The target was a glutaredoxin domain-containing protein from Acrobeloides nanus.

Target sequence: MFYLKISAGLFGLLSIINLTYGLKCPKISPCISPEDKSLRKEIDIAVKNHTVTVFSRTTCPFSKRVKAILRDNYHIKDLFIVEIDLHENMCGMLDCLNAESGIHTVPQVFVSGKFLGNHDIIKKLFESGLLDEILVDAKAI

Starting nanobody (both chains are numbered sequentially, without an antibody scheme): QVQLQESGGGLVQAGGSLRLSCAASGNTNILAIMGWYRQAPGKEREFVAAITWWGSTKYADSVKGRFTISRDNAKNTVYLQMNSLKPEDTAVYYCASLSGNYWGQGTQVTVSS

Predicted structure:
């Protein structure tokens, strides 16, 4: 049994768990496949139908900070948050966001369909007071 | 991937004017915040002016009242009108898309006494 059976069984379970649990997006893809068309449409709907859209991961500290900046300091009329780690195809979403914004990370903030910035840009805009002016000009507040 | 191409630099006498242009091509979704920076020899690159897609502007104190940033969204072009130029305005001027952290190659502005 015992020794080999237990070792093989435990290794197989750990391998499966690690594959499903630790999967990363192995390569950036150009977002051109037929399956990507649906993801592009989903992104387009989110950014065009909402004044402010944030693509985020629920566990990402930078995503949390950006959401806090927006929620705590502004009364944004139409703030839409997409948690991509809850999406069935997170990696495809990131690939298609990269085609839209030029970056393959979250957070990504869009205002009236235009890519505004990642966490570092939003923080700089907030600290300088320019974020307030952008949100007023876009009629988000 | 966007390409930013500056133009309009050159040599001008103190008190004169220049107009810089920055034409953007490629992925124009990342042009929400455009700006101008400058770098004089031996100095750090410094902020000059920024403009949002929606028209809000911001200026460094050193250029307020003399420089005007503007944009033509239909042409994806940003401008810097520089009036009352001083020798200390001598620098390489860079156009940037601050949303996507993209930079042009720069254009030289030289203001002679």

All structures and outcomes here were computed predictions rather than laboratory measurements.

With I30L+G100T in place, the first candidate was predicted to outperform the starting design. In CDR1, Ile30 had packed against the target's Ser101, and leucine reached Phe115 as well. In CDR3, Gly100 had made no lasting contact, whereas threonine also rested on Phe115. Covering this aromatic ring from two loops plausibly helped, and both substitutions were kept.

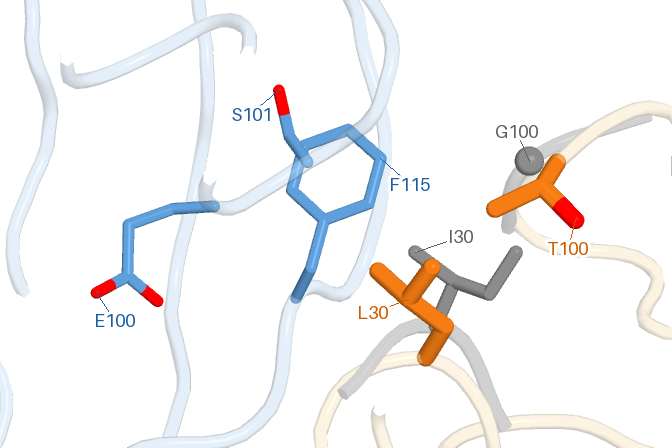
I30L+G100T near target Glu100, Ser101 and Phe115, with old side chains gray, new ones orange and target residues blue. Dashes in these pictures mark polar contacts in a single prediction; only those that persist from model to model count as bonds in the text.

S56Q+T100I was likely detrimental to binding, relative to the best design so far. Ser56 in CDR2 had hydrogen-bonded to the target's Glu133 and Asp137. The longer glutamine lay against Leu130, Glu133 and Ile134 but kept only the Asp137 bond, while Ile100 met Phe115 as threonine had. The binder's Asn29 gained a bond to target Lys114. Losing the Glu133 bond may have hurt, though neither substitution was tested alone.

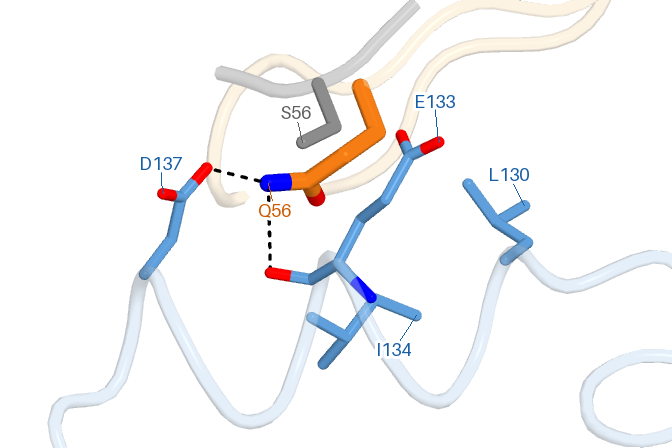
S56Q with target Leu130, Glu133, Ile134 and Asp137.

Next to the best design so far, the A32P variant was predicted to bind worse. Ala32 in CDR1 had sat against target Leu116, and proline added Lys114. The binder's Asn29 again bonded to Lys114, but its Asn27 lost a hydrogen bond to the backbone of target Glu100. Proline restricts the backbone and may have strained the loop.

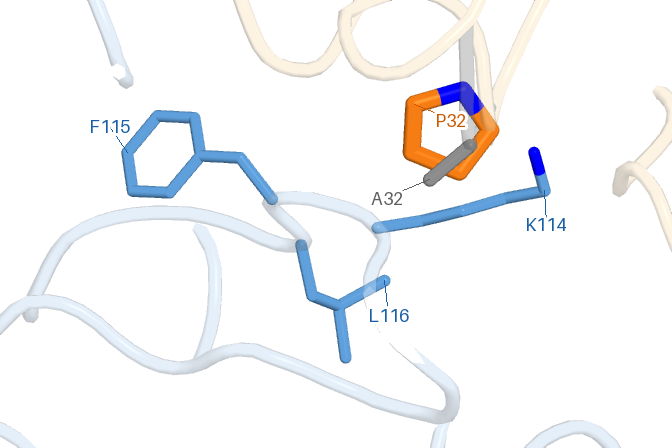
A32P with target Lys114, Phe115 and Leu116.

In silico, the affinity of A32W+Y102N fell far below that of the best design so far. Ala32 had nestled against target Leu116, while Tyr102 in CDR3 had only grazed target Gly102. The candidate could not be placed reliably, so its contacts were unknown. Tryptophan may have been too large for the alanine's space.

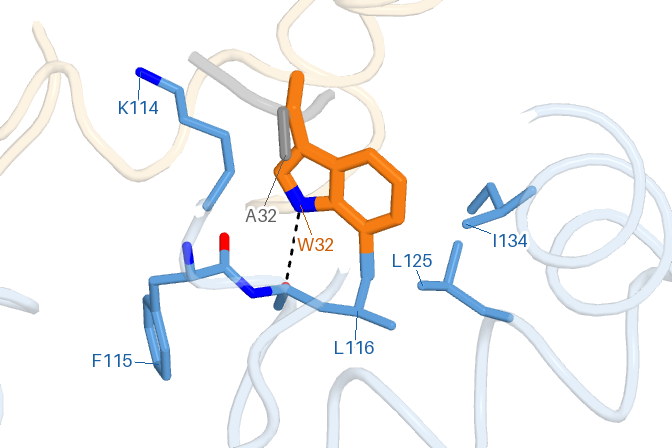
A32W with target Lys114, Phe115, Leu116, Leu125 and Ile134.

Computationally, the binder carrying T28S bound more favorably than the best design so far, and the substitution was retained. Threonine and serine at this CDR1 position both just brushed target Lys114, but the neighboring Asn29 now hydrogen-bonded to that lysine. Removing a methyl group may have let the loop settle, although the same bond had appeared in two poorer candidates.

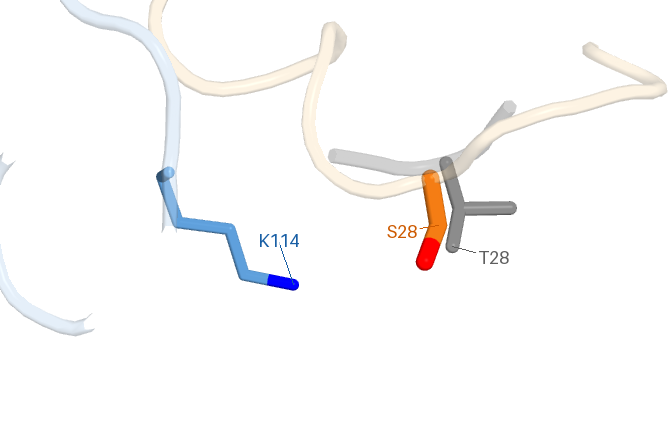
T28S beside target Lys114, with the old binder overlaid on the new pose.

Introduced into this binder, N27Y was a large predicted setback. Asn27 in CDR1 had by now only marginal contact with target Glu100, and tyrosine did little more than skim Ala99. The binder's Asn29 lost its bond to Lys114, suggesting that the ring disturbed the loop without finding a useful partner.

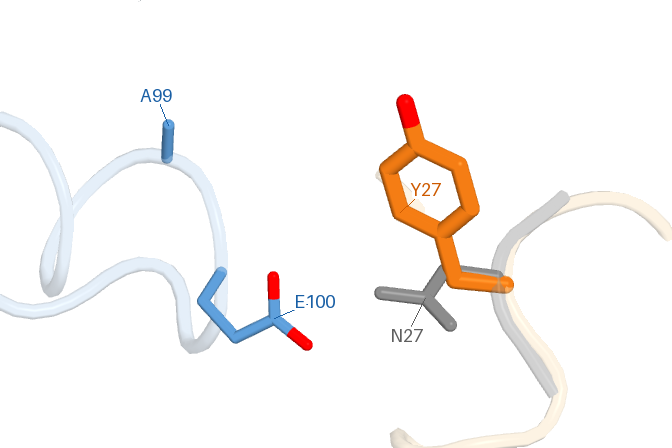
N27Y with target Ala99 and Glu100.

With L30Y in place, the binder was predicted to match the best design so far. Tyrosine kept leucine's contacts with target Ser101 and Phe115 and added Glu100 and Phe110. Elsewhere, the binder's Asn27 bonded to target Glu100, its Trp54 reached Leu116 and its Tyr102 met Ser101. The broader footprint brought no clear advantage, so leucine stayed.

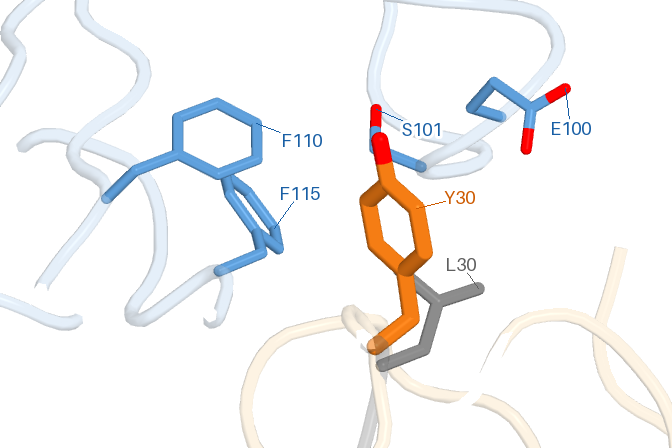
L30Y with target Glu100, Ser101, Phe110 and Phe115.

W54Y was likely very detrimental to binding, relative to the best design so far. Trp54 in CDR2 had spanned the target's Val111, Lys114, Ile134, Asp137 and Ala138, bridging strand and helix. Tyrosine held only Asp137 and Ala138. The binder's Ala32 picked up Lys114, but Asn29 lost its bond there. A single ring was apparently too small to cover the nonpolar surface that the indole had buried.

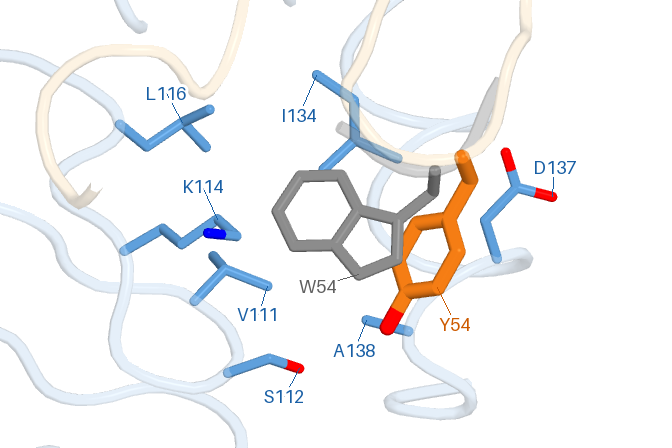
W54Y with target Val111, Lys114, Ile134, Asp137 and Ala138.

Next to the best design so far, the L30I variant was predicted to bind far worse. Like leucine, isoleucine touched target Ser101 and Phe115, yet the bond from binder Asn29 to Lys114 disappeared. Branching close to the backbone may have fitted this loop poorly. This reversal isolated leucine's contribution and showed that isomers with the same partners could fare very differently.

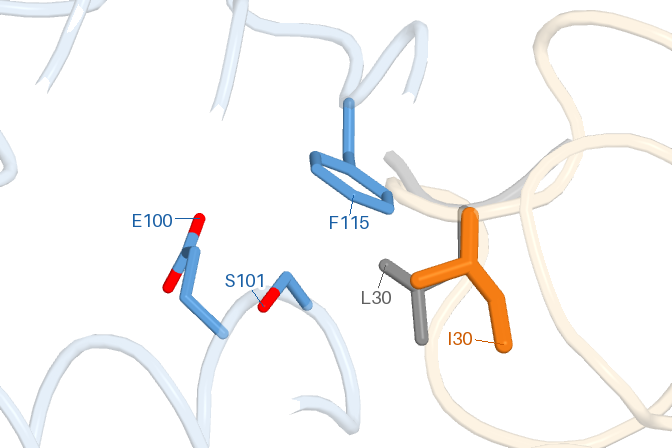
L30I with target Glu100, Ser101 and Phe115.

In silico, the affinity of L98F+Y102H was on par with the best design so far. In CDR3, Leu98 had packed against target Phe11, whereas phenylalanine only grazed Ile121. Histidine gave up Tyr102's faint contact with target Gly102. Neither contact seemed essential, and the pair was not adopted.

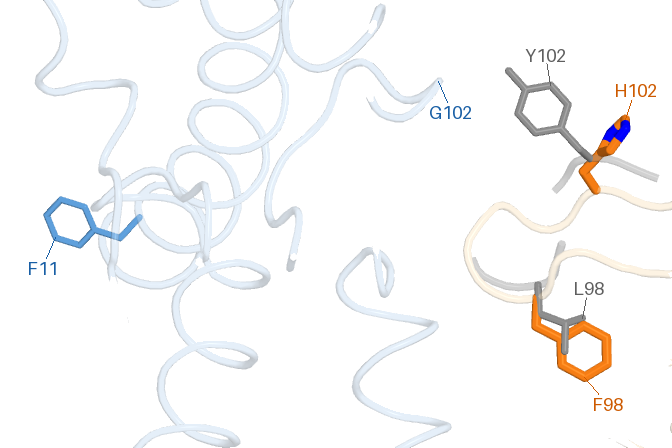
L98F+Y102H with target Phe11 and Gly102.

Computationally, the binder carrying I33F+W53T bound far less favorably than the best design so far. Ile33 in CDR1 had packed against target Leu116 and Leu125, and Trp53 in CDR2 against Lys114. No trustworthy pose emerged. Crowding the leucines or uncovering the lysine's hydrocarbon stem could each have been responsible.

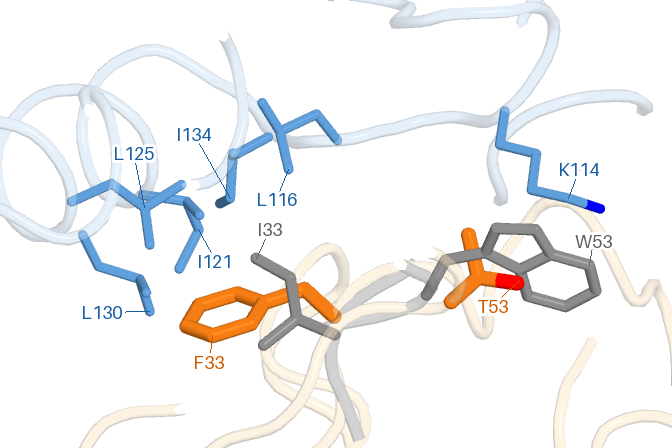
I33F+W53T with target Lys114, Leu116, Ile121 and Leu125.

Introduced into this binder, A32Y+Y102E was a major predicted setback, again without a dependable pose. It replaced Ala32, next to target Leu116, with a large ring and put a charge where Tyr102 had brushed target Gly102. Both aromatic substitutions at position 32 were consistent with limited room, but each came with a change at 102.

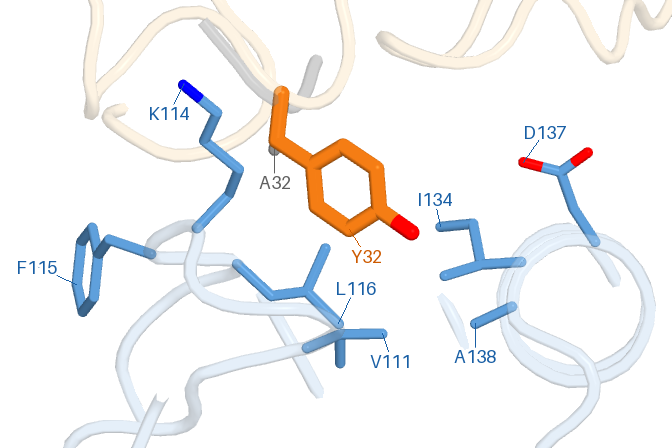
A32Y with target Lys114, Phe115, Leu116 and Ile134.

With N29K+T52V in place, the binder was predicted to fall well short of the best design so far. Lys29 kept asparagine's backbone hydrogen bond with target Phe115 but traded the Lys114 bond for a salt bridge to Glu100. In CDR2, valine retained Thr52's contact with target Ile134 and lost Leu130. The binder's Ser56 also let go of Glu133, while its Trp54 gained Ser112. The salt bridge apparently could not offset these losses.

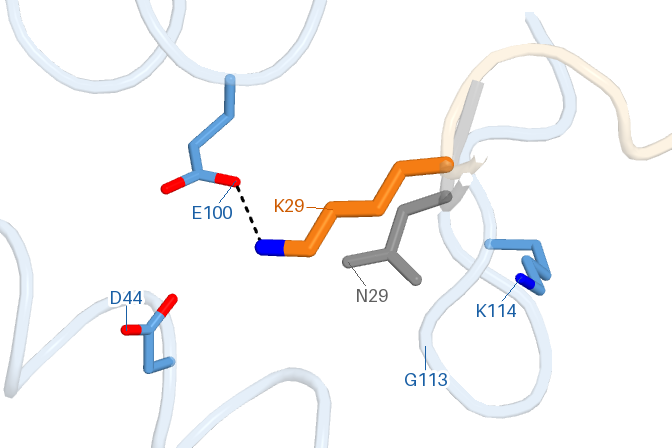
N29K with target Asp44, Glu100, Gly113 and Lys114.

L30F was likely detrimental to binding, relative to the best design so far. Phenylalanine added target Glu100 to leucine's partners, Ser101 and Phe115, but binder Asn29 lost its bond to Lys114. Leucine and tyrosine had preserved that bond and isoleucine had not, so position 30 may have acted partly through its neighbor.

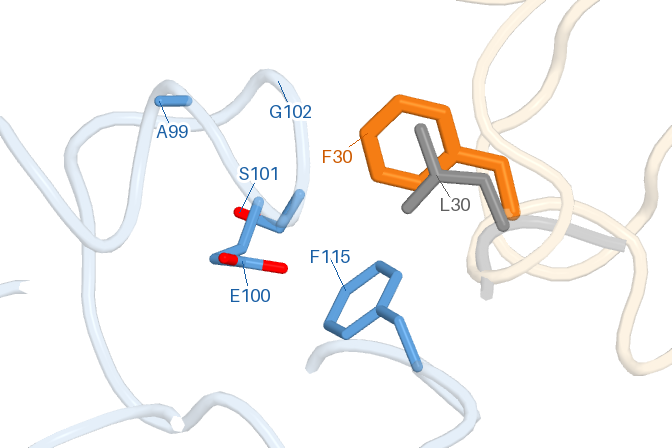
L30F with target Glu100, Ser101 and Phe115.

Next to the best design so far, the N27M+S56G variant was predicted to bind much worse. Methionine packed against target Glu100, which Asn27 had scarcely reached. Glycine replaced Ser56's bonds to target Glu133 and Asp137 with a backbone bond to Asp137 alone. The binder shifted: its Asn29 switched from Lys114 to the Glu100 backbone, Trp54 gained Ser112, Thr52 left Leu130 and Ser99 stopped packing on Phe115. The missing hydroxyl may have loosened CDR2, but methionine's role could not be separated.

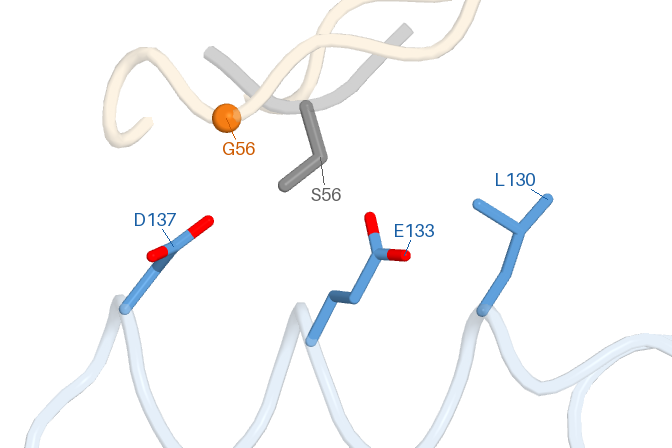
S56G with target Leu130, Glu133 and Asp137.

In silico, the affinity of L98I+N101G improved over the best design so far, and both substitutions were kept. In CDR3, Leu98 and Asn101 had packed against target Phe11 and Leu13, respectively. Isoleucine only skimmed Ile121, and glycine had no consistent partner. The contacts did not explain the gain.

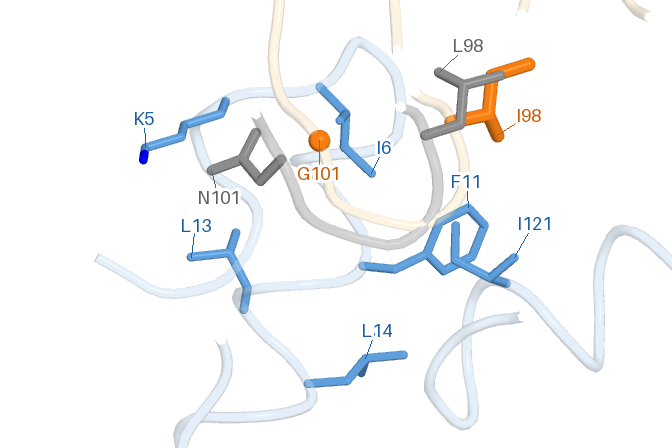
L98I+N101G with target Phe11, Leu13 and Ile121.

That candidate was the best overall. It carried T28S, I30L, L98I, G100T and N101G, had a confidently modelled interface, and was predicted to bind far better than the starting nanobody.

Final sequence: QVQLQESGGGLVQAGGSLRLSCAASGNSNLLAIMGWYRQAPGKEREFVAAITWWGSTKYADSVKGRFTISRDNAKNTVYLQMNSLKPEDTAVYYCASISTGYWGQGTQVTVSS

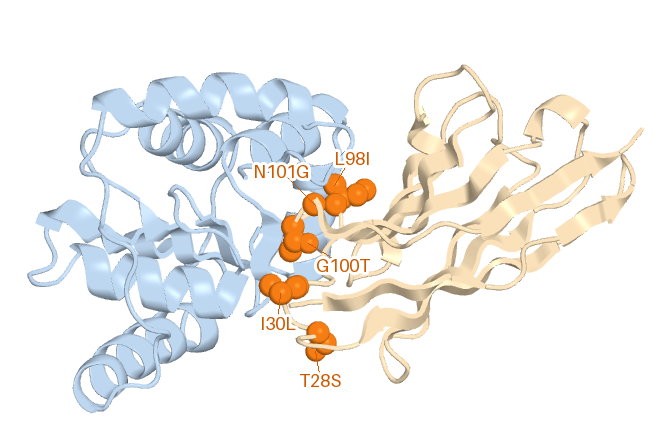
The final complex, with the target pale blue, the binder pale orange and side chains differing from the start as orange spheres.

Overall, the predictions favored a binder that gripped the target's strand from Lys114 to Leu116 and the helical surface beside it. Along the strand, binder Asn29 hydrogen-bonded to Lys114 and the Phe115 backbone, and Ser99 to the backbone of Phe115 and Leu116. Leu30 and Thr100 covered Phe115, compact Ala32 and aliphatic Ile33 met Leu116, and Trp53 lay on Lys114. Position 28 did better with serine than threonine.

Toward the helix, the predictions favored a broad tryptophan at binder position 54, linking target Val111 to Ile134 and Ala138. The best design also had small hydroxyl-bearing residues here: Thr52 against Leu130 and Ile134, and Ser56 bonding to Glu133 and Asp137.

The predictions disfavored tyrosine at binder positions 27 and 54, isoleucine or phenylalanine at 30, and proline at 32. Bulky rings at 32 or 33 and replacements of Asn29, Thr52, Trp53 or Ser56 also fared poorly, though only in combinations. Contacts with target Phe11 and Leu13 appeared dispensable, and additional contacts alone were no guarantee of better predicted binding.